Biochemist: What surface does the binder cover on this DUF309 domain-containing protein from Bacillales? The target sequence is MHPYHHPLFVKFIVYFNENQDFFECHEVLEEYWKSLPNSDKQHPLTAFILLSTGMYHWRRRNFTGAEKTLQKAVLKFMNFKLHAPDFTEEIDMHQLIADAKLAFSQSKERSSFSPFPIHVSSATLASHVNEMVTSIELLPFGSDAVIHKHMLRDRSDILRKREEKKKSR

The starting design, a 65-residue minibinder, is SNFGSNPNGILTDDEFLLVLRFMPAPSRESLKRLVKEELTPEQVQFLKDFYPDQITEEEWEELQQ

Folding the sequences together gives this model.
Amino acid sequence: MHPYHHPLFVKFIVYFNENQDFFECHEVLEEYWKSLPNSDKQHPLTAFILLSTGMYHWRRRNFTGAEKTLQKAVLKFMNFKLHAPDFTEEIDMHQLIADAKLAFSQSKERSSFSPFPIHVSSATLASHVNEMVTSIELLPFGSDAVIHKHMLRDRSDILRKREEKKKSR
Amino acid sequence: SNFGSNPNGILTDDEFLLVLRFMPAPSRESLKRLVKEELTPEQVQFLKDFYPDQITEEEWEELQQ
């Protein structure tokens, strides 16, 4: 199965394109990434997690955070052709890199938030995305809940426990 | 360490993972616990620099109490 056909990646596209819910974007991508054997810091999914993180911070006017995360996302995307060629398929990767570069530049300049879609170029992936749009409940575009979504206390406790485990190794 | 030693200003993988823990914006109590009990001074300084206009020095001092 192509990595973009995984339900969690399809959900990411829906959240990114339909209502710009970048918090949910990073949640579903992190779940997907962590479900893989040996979740690797260099895995191509980390580029999309960084993109989602950058767009989340940019909309909230954390321009420094947006700049730093979007810069790293762009650099990772530019390496896909050589290091992860399967991840250059089924979406317009050239357009994605161009849009992410512009977002990085605009964040660096402290410009107002300006979203962009991920362009699907595969009929198979487009079919999965269309099915997913009908099956999930989306928060209204531009709502306070989408823009200012906050981490639940339980998630913070999970991350703390993981960090303690790393330190004890 | 990967924190505070970034010659190009490009986010390191370890800095990214720390940002990921903060990206959901933990509750104030969870954040206090992380800052006081779990983060090194280098990690705290990185977060101050990552959020230069979002969290004031006074707020950072309160989180460390």
């Amino acid at each position: 199965m192509h990595p973009y056909h995984h339900p969690l990646f399809v959900k990411f596209i829906v959240y990114f394109n339909e209502n710009q819910d970048f918090f949910e974007c990073h949640e579903v991508l992190e779940e997907y990434w962590k479900s893989l054997p040996n979740s690797d810091k260099q895995h191509p999914l980390t580029a999309f997690i960084l993109l989602s993180t950058g767009m989340y911070h940019w909309r909230r006017r954390n321009f420094t955070g947006a700049e730093k995360t979007l810069q790293k996302a762009v650099l990772k995307f530019m390496n896909f052709k050589l290091h992860a060629p399967d991840f250059t398929e089924e979406i317009d990767m050239h357009q994605l890199i161009a849009d992410a570069k512009l977002a990085f530049s605009q964040s660096k300049e402290r410009s107002s938030f300006s979203p962009f879609p991920i362009h699907v170029s595969s009929a198979t992936l487009a079919s999965h995305v269309n099915e997913m749009v009908t099956s999930i409940e989306l928060l209204p575009f531009g709502s306070d809940a989408v823009i200012h979504k906050h981490m639940l206390r339980d998630r913070s406790d999970i991350l703390r426990k993981r960090e303690e485990k790393k330190k004890s190794r | 360490s990967n924190f505070g030693s970034n010659p190009n200003g490009i986010l390191t993988d370890d800095e990214f993972l720390l940002v990921l823990r903060f990206m959901p914006a933990p509750s104030r109590e969870s954040l206090k616990r992380l800052v006081k009990e779990e983060l090194t001074p280098e990690q705290v300084q990185f977060l101050k620099d990552f959020y230069p206009d979002q969290i004031t020095e006074e707020e950072w001092e309160e989180l460390q109490q």

Structural biologist: It covers a mostly helical face, with hydrophobic side chains among histidines and lysines. The binder's first helix lays F16, L17, L20 and M23 across a patch that includes target W33, I49, L50 and Y56. Its third helix brings F50 and Y51 against target H57, while binder D13 and D14 pair with target lysines. Every structure and outcome here is computed, and none has been checked by experiment.

Biochemist: How does Q54->A fare?

Structural biologist: It ranks lower than the starting design, which remains the incumbent. Binder Q54 sits in a loop against target N62, and alanine is probably too short to reach. The binder repositions, gaining contacts through P24 but losing those of L17, M23 and F50 with target W33, Y56 and H57, respectively.

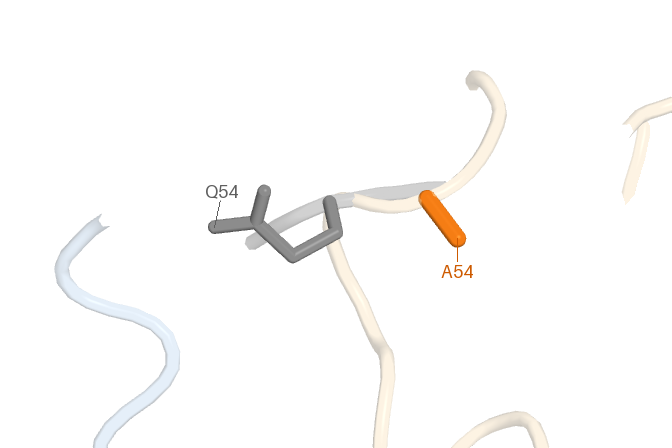
Q54->A, with the old binder overlaid on the new pose, shows the old side chain in gray and the new in orange; target residues, blue in these close-ups, are too distant to appear. Dashes in these pictures mark polar contacts in a single prediction; the text counts only contacts that most of the models share.

Biochemist: What about E38->F?

Structural biologist: The predicted effect is strongly negative, and the model cannot place this candidate reliably. E38, in the binder's second helix, has no consistent contact with the target, so no lost contact explains it. Trading a surface charge for an aromatic ring may disturb the binder itself, but that is conjecture.

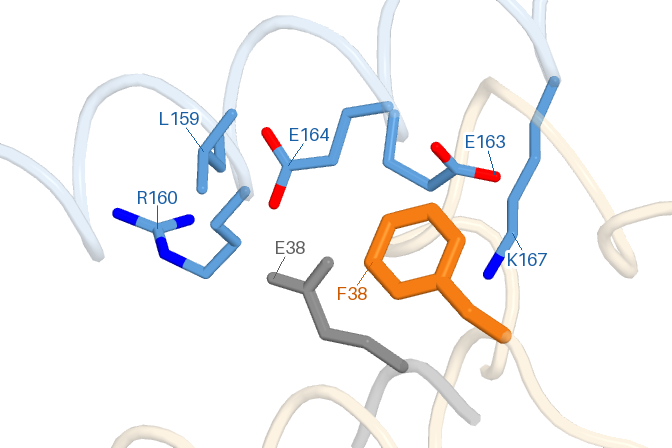
E38->F is overlaid on the earlier pose, near target L159, R160, E163, E164 and K167.

Biochemist: And P52->V?

Structural biologist: Predicted affinity rises sharply, making this the incumbent. Both proline and valine rest against target T64 from the loop after the binder's third helix, so the contacts alone don't explain the gain. The binder does settle differently, and removing proline's backbone constraint may let the loop fit better.

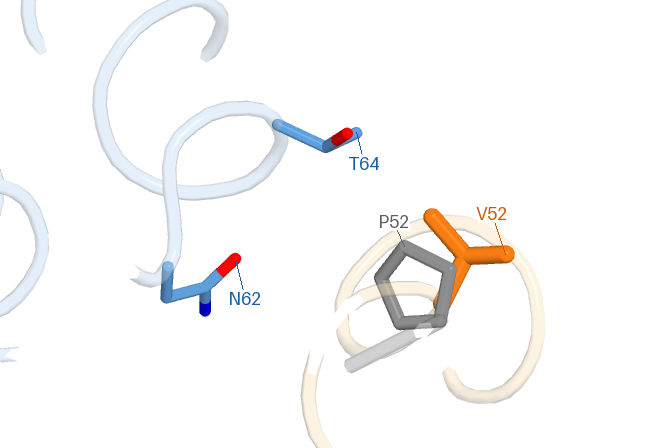
P52->V is shown beside target N62 and T64.

Biochemist: With V52 in place, what does L11->Y do?

Structural biologist: The modelled interface deteriorates. From the binder's opening loop, L11 nestles against target K68, T69 and K72. Tyrosine keeps both lysines and the backbone hydrogen bond to K72 but loses T69, and binder F50 also parts from K68 and T69. The larger ring probably crowds a site that leucine and F50 share, so leucine stays.

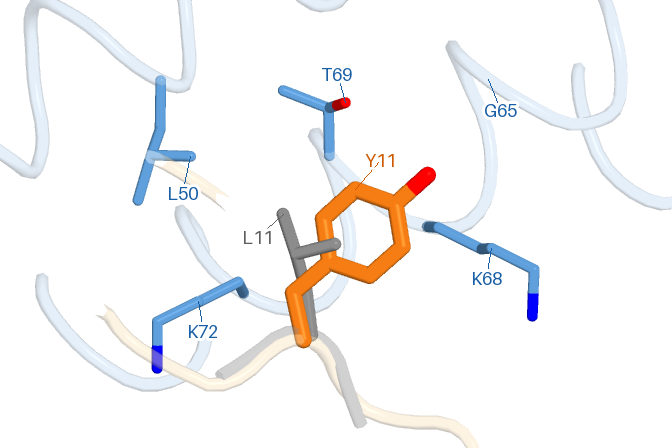
L11->Y is shown with target L50, G65, K68, T69 and K72.

Biochemist: How about F50->T?

Structural biologist: That candidate ranks far lower. The phenylalanine lies against target H57, G65, K68 and T69. Threonine instead hydrogen-bonds to K68 and, backbone to backbone, to G65, while binder A25 loses target H150. These polar links apparently cannot replace a broad nonpolar ring filling the space.

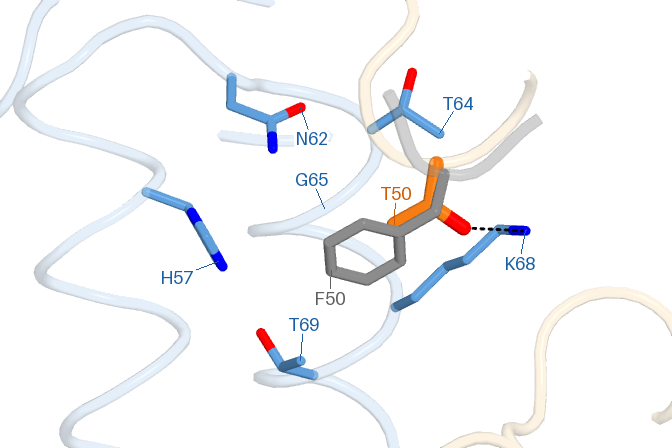
F50->T is shown among target H57, N62, T64, G65, K68 and T69.

Biochemist: What happens with P24->S?

Structural biologist: The modelled interface improves, and S24 joins V52 in the incumbent. Proline here in the first helix only grazes target F23, and serine only brushes target H26, E27 and E30. The gain more likely comes from the binder reseating: F16 reaches target T53, M23 reaches target H57, and Y51 hydrogen-bonds to that histidine. This seems to outweigh losing binder A25's contact with target H150 and binder Q54's hydrogen bond to the backbone of target R61.

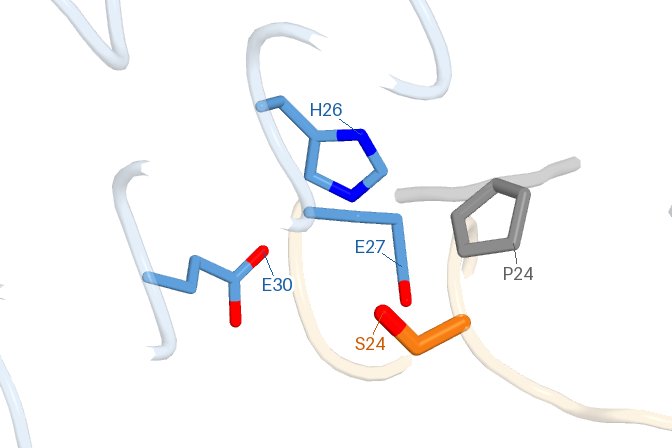
P24->S is shown with target H26, E27 and E30, the old binder overlaid on the new pose.

Biochemist: What does E59->D bring?

Structural biologist: Predicted affinity is essentially unchanged, so the incumbent stands. E59, in the fourth helix, leans on target L152, whereas the shorter aspartate just skims target I158 and R162. The binder moves, and its D13 loses a salt bridge to target K76. Neither lost contact seems essential.

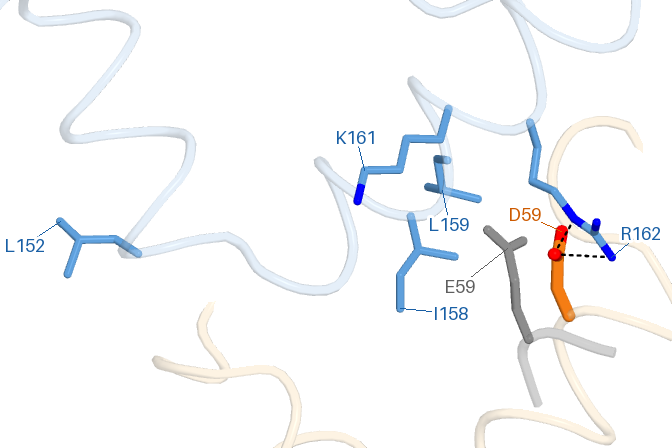
E59->D is shown near target L152, I158, L159, K161 and R162.

Biochemist: And I10->L?

Structural biologist: The predicted effect is neutral, and isoleucine stays. In the opening loop, leucine keeps the contact with target L75 and adds target Q71 and K72, while the binder readjusts and its D13 loses target K76. Either aliphatic shape seems to serve, and touching more residues brings no advantage here.

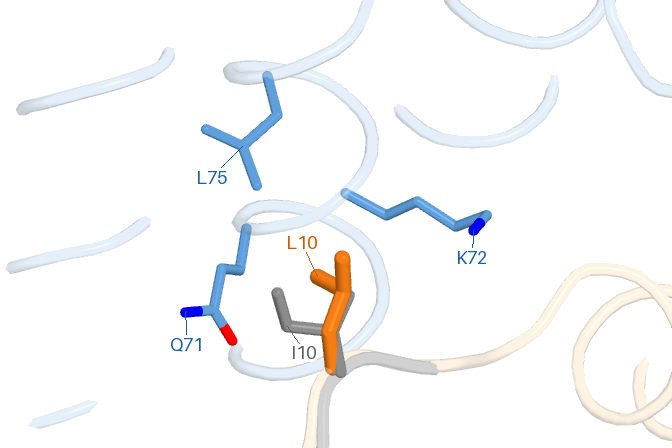
I10->L is shown against target Q71, K72 and L75.

Biochemist: Where does D13->S land?

Structural biologist: It ranks about level with the incumbent and is not kept. Aspartate, early in the first helix, touches target K41, hydrogen-bonds to Q42 and forms salt bridges with K72 and K76. Serine retains only K41. Those charge pairs may contribute little overall because water competes for them.

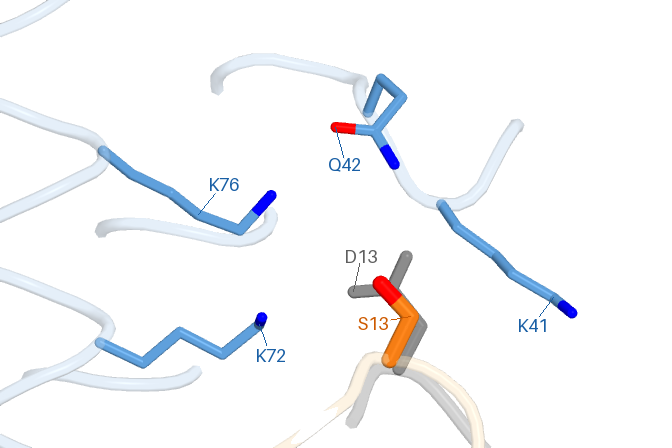
D13->S is shown with target K41, Q42, K72 and K76.

Biochemist: What about D49->T?

Structural biologist: The modelled interface is no better or worse, so D49 remains. Both side chains, in the third helix, make only glancing contact with target T64. The binder's placement changes, but the charge appears dispensable.

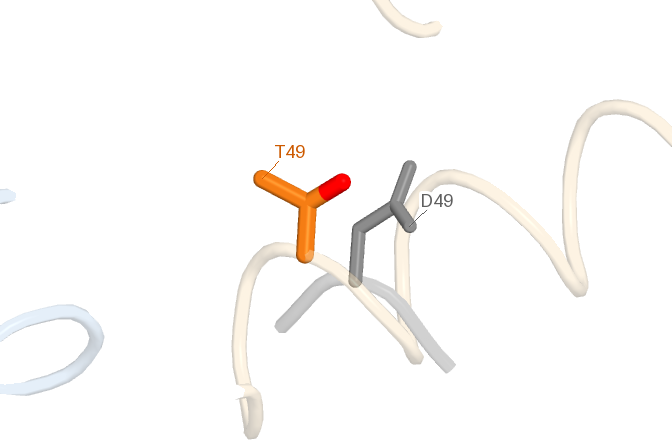
D49->T is shown with no target residue close enough to draw.

Biochemist: How does D14->S compare?

Structural biologist: Predicted affinity holds steady, and the incumbent stays. Serine gives up this first-helix position's salt bridge with target K41, and binder D13 and F16 lose target K76 and T53, respectively. The K41 pairing looks optional, at least when removed from an otherwise identical sequence.

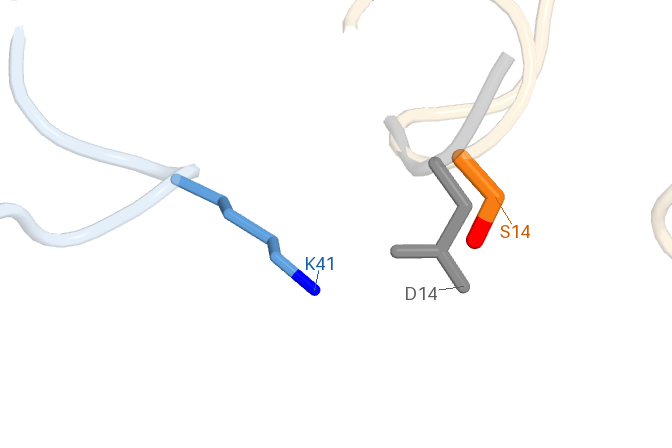
D14->S is shown beside target K41.

Biochemist: And D49->G?

Structural biologist: This candidate ranks alongside the incumbent without displacing it. Glycine, like aspartate, hardly meets target T64. The binder resettles, and M23 gains a backbone hydrogen bond to target H150 with no net benefit. Together with the threonine result, this suggests the interface asks little of side chain 49.

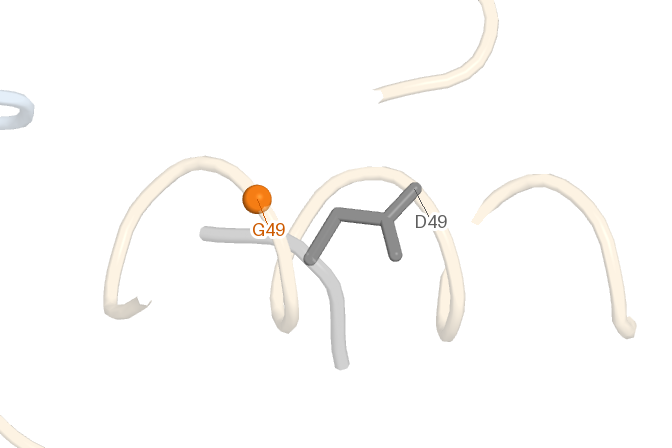
D49->G is shown with no target residue within drawing range.

Biochemist: What is the effect of E62->Q?

Structural biologist: The predicted effect is negligible, and glutamate stays. Neither residue engages the target consistently from this spot in the fourth helix. Although the binder moves, removing the charge has no evident pairing to disrupt.

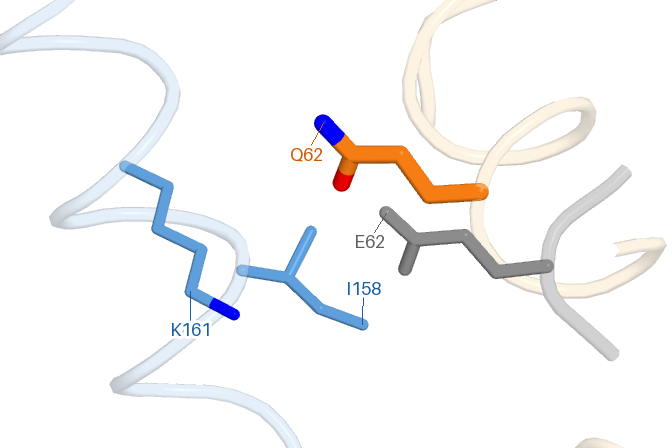
E62->Q is shown near target I158 and K161.

Biochemist: How does Y51->S do?

Structural biologist: Predicted affinity falls. Tyrosine both lies against target H57 and hydrogen-bonds to it, while serine merely grazes target N62. As the binder rearranges, F16 loses target T53, and M23 loses both T53 and H57. Binder F16 picks up target T46, and binder R28 and E58 form salt bridges with target D157 and K165, but these do not compensate.

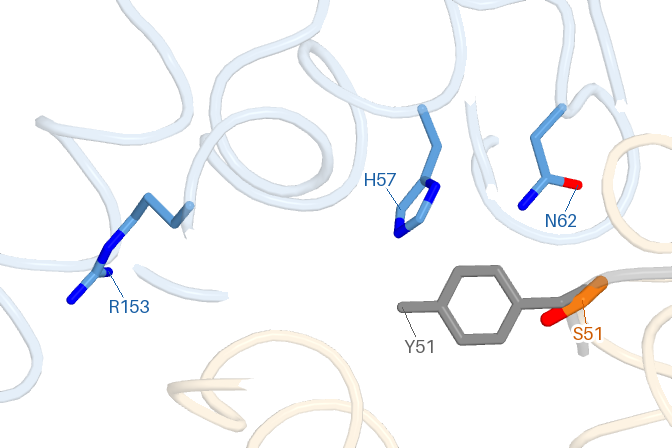
Y51->S is shown with target H57, N62 and R153.

Biochemist: And Y51->E?

Structural biologist: It ranks lower too, so tyrosine stays. Glutamate makes only faint contact with target H57, N62 and H150, and the same F16 and M23 contacts disappear. New hydrogen bonds, from binder G9's backbone to target K68 and from binder S24 to target H26 and E30, do not recover the loss. Both substitutions suggest that the tyrosine's hold on H57 also helps seat the first helix.

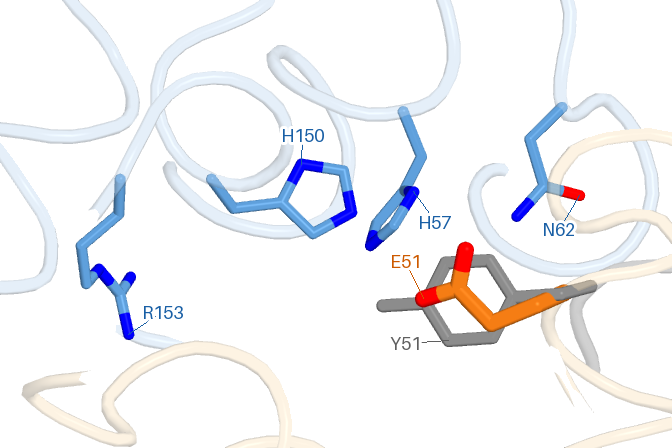
Y51->E is shown with target H57, N62, H150 and R153.

Biochemist: What does F3->P do?

Structural biologist: The modelled interface is about as good as before, and the mutation is not carried forward. Neither side chain finds a lasting partner on the target from this loop near the binder's N terminus, which probably explains the tolerance.

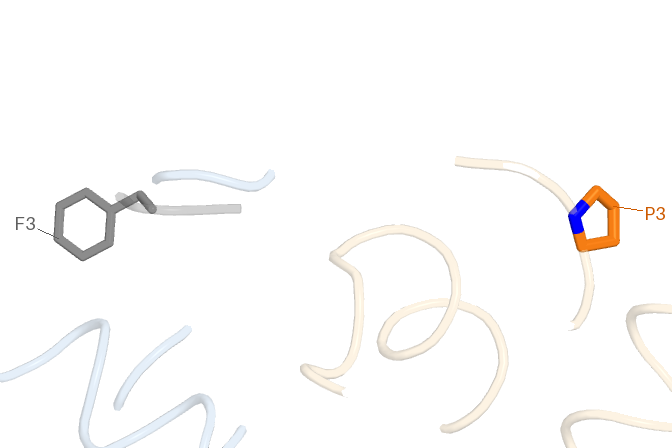
F3->P is shown with the old binder overlaid on the new pose and no target residue near enough to draw.

Biochemist: How about D13->E?

Structural biologist: Predicted affinity stays about the same, and aspartate remains. Glutamate preserves the links to target K41, Q42, K72 and K76 and also lies along K72, while binder F16 loses target T53. Since serine does about as well, neither length nor charge seems decisive here.

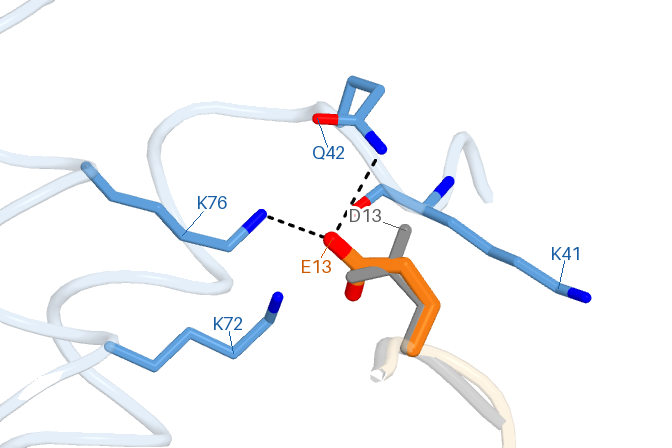
D13->E is shown among target K41, Q42, K72 and K76.

Biochemist: And L63->R?

Structural biologist: The predicted effect is severely negative, with no trustworthy binding arrangement emerging. L63, in the fourth helix, makes a hydrophobic contact with target L152. Arginine would put a positive charge against that leucine and near target R153, a plausible mismatch, though there is no reliable structure to confirm it.

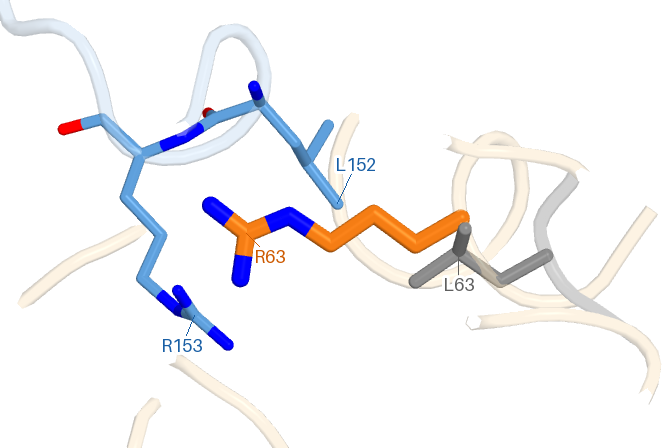
L63->R is overlaid on the earlier pose, beside target L152 and R153.

Biochemist: Which design comes out best overall?

Structural biologist: The one carrying P52->V + P24->S. It ranks far higher than the start, and its interface is predicted with confidence. Its sequence is SNFGSNPNGILTDDEFLLVLRFMSAPSRESLKRLVKEELTPEQVQFLKDFYVDQITEEEWEELQQ

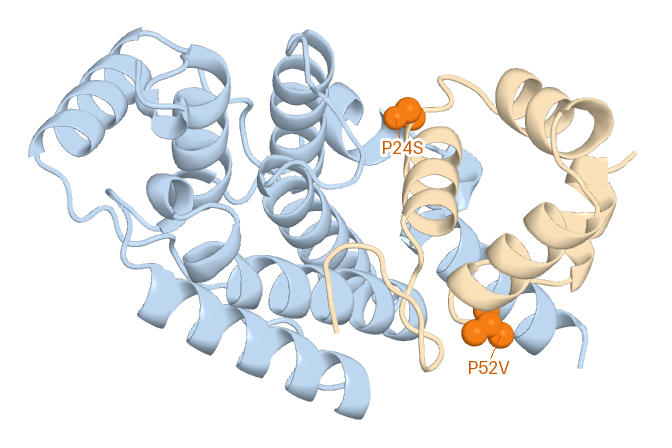
The whole final complex shows the target in pale blue, the binder in pale orange and the side chains that differ from the start as orange spheres.

Biochemist: So what does this target want from a binder?

Structural biologist: The predictions favor well-fitted hydrophobic and aromatic side chains: binder F50 between target H57 and T69, Y51 hydrogen-bonded to target H57, L11 against target K68, T69 and K72, and L63 on target L152. Binder F16, L17, L20 and M23 cover the hydrophobic patch, although no mutation tests them directly. Valine at 52 and serine at 24 are preferred to proline, possibly through how the binder seats, and glutamine is preferred to alanine at 54, beside target N62.

The salt bridges from binder 13 and 14 look individually optional, and positions 3, 10, 49, 59 and 62 tolerate the changes tried. The predictions argue against polar replacements for the rings at 50 and 51, a bulky ring at 11, arginine at 63, and phenylalanine at 38, even though that position lies outside the modelled contacts.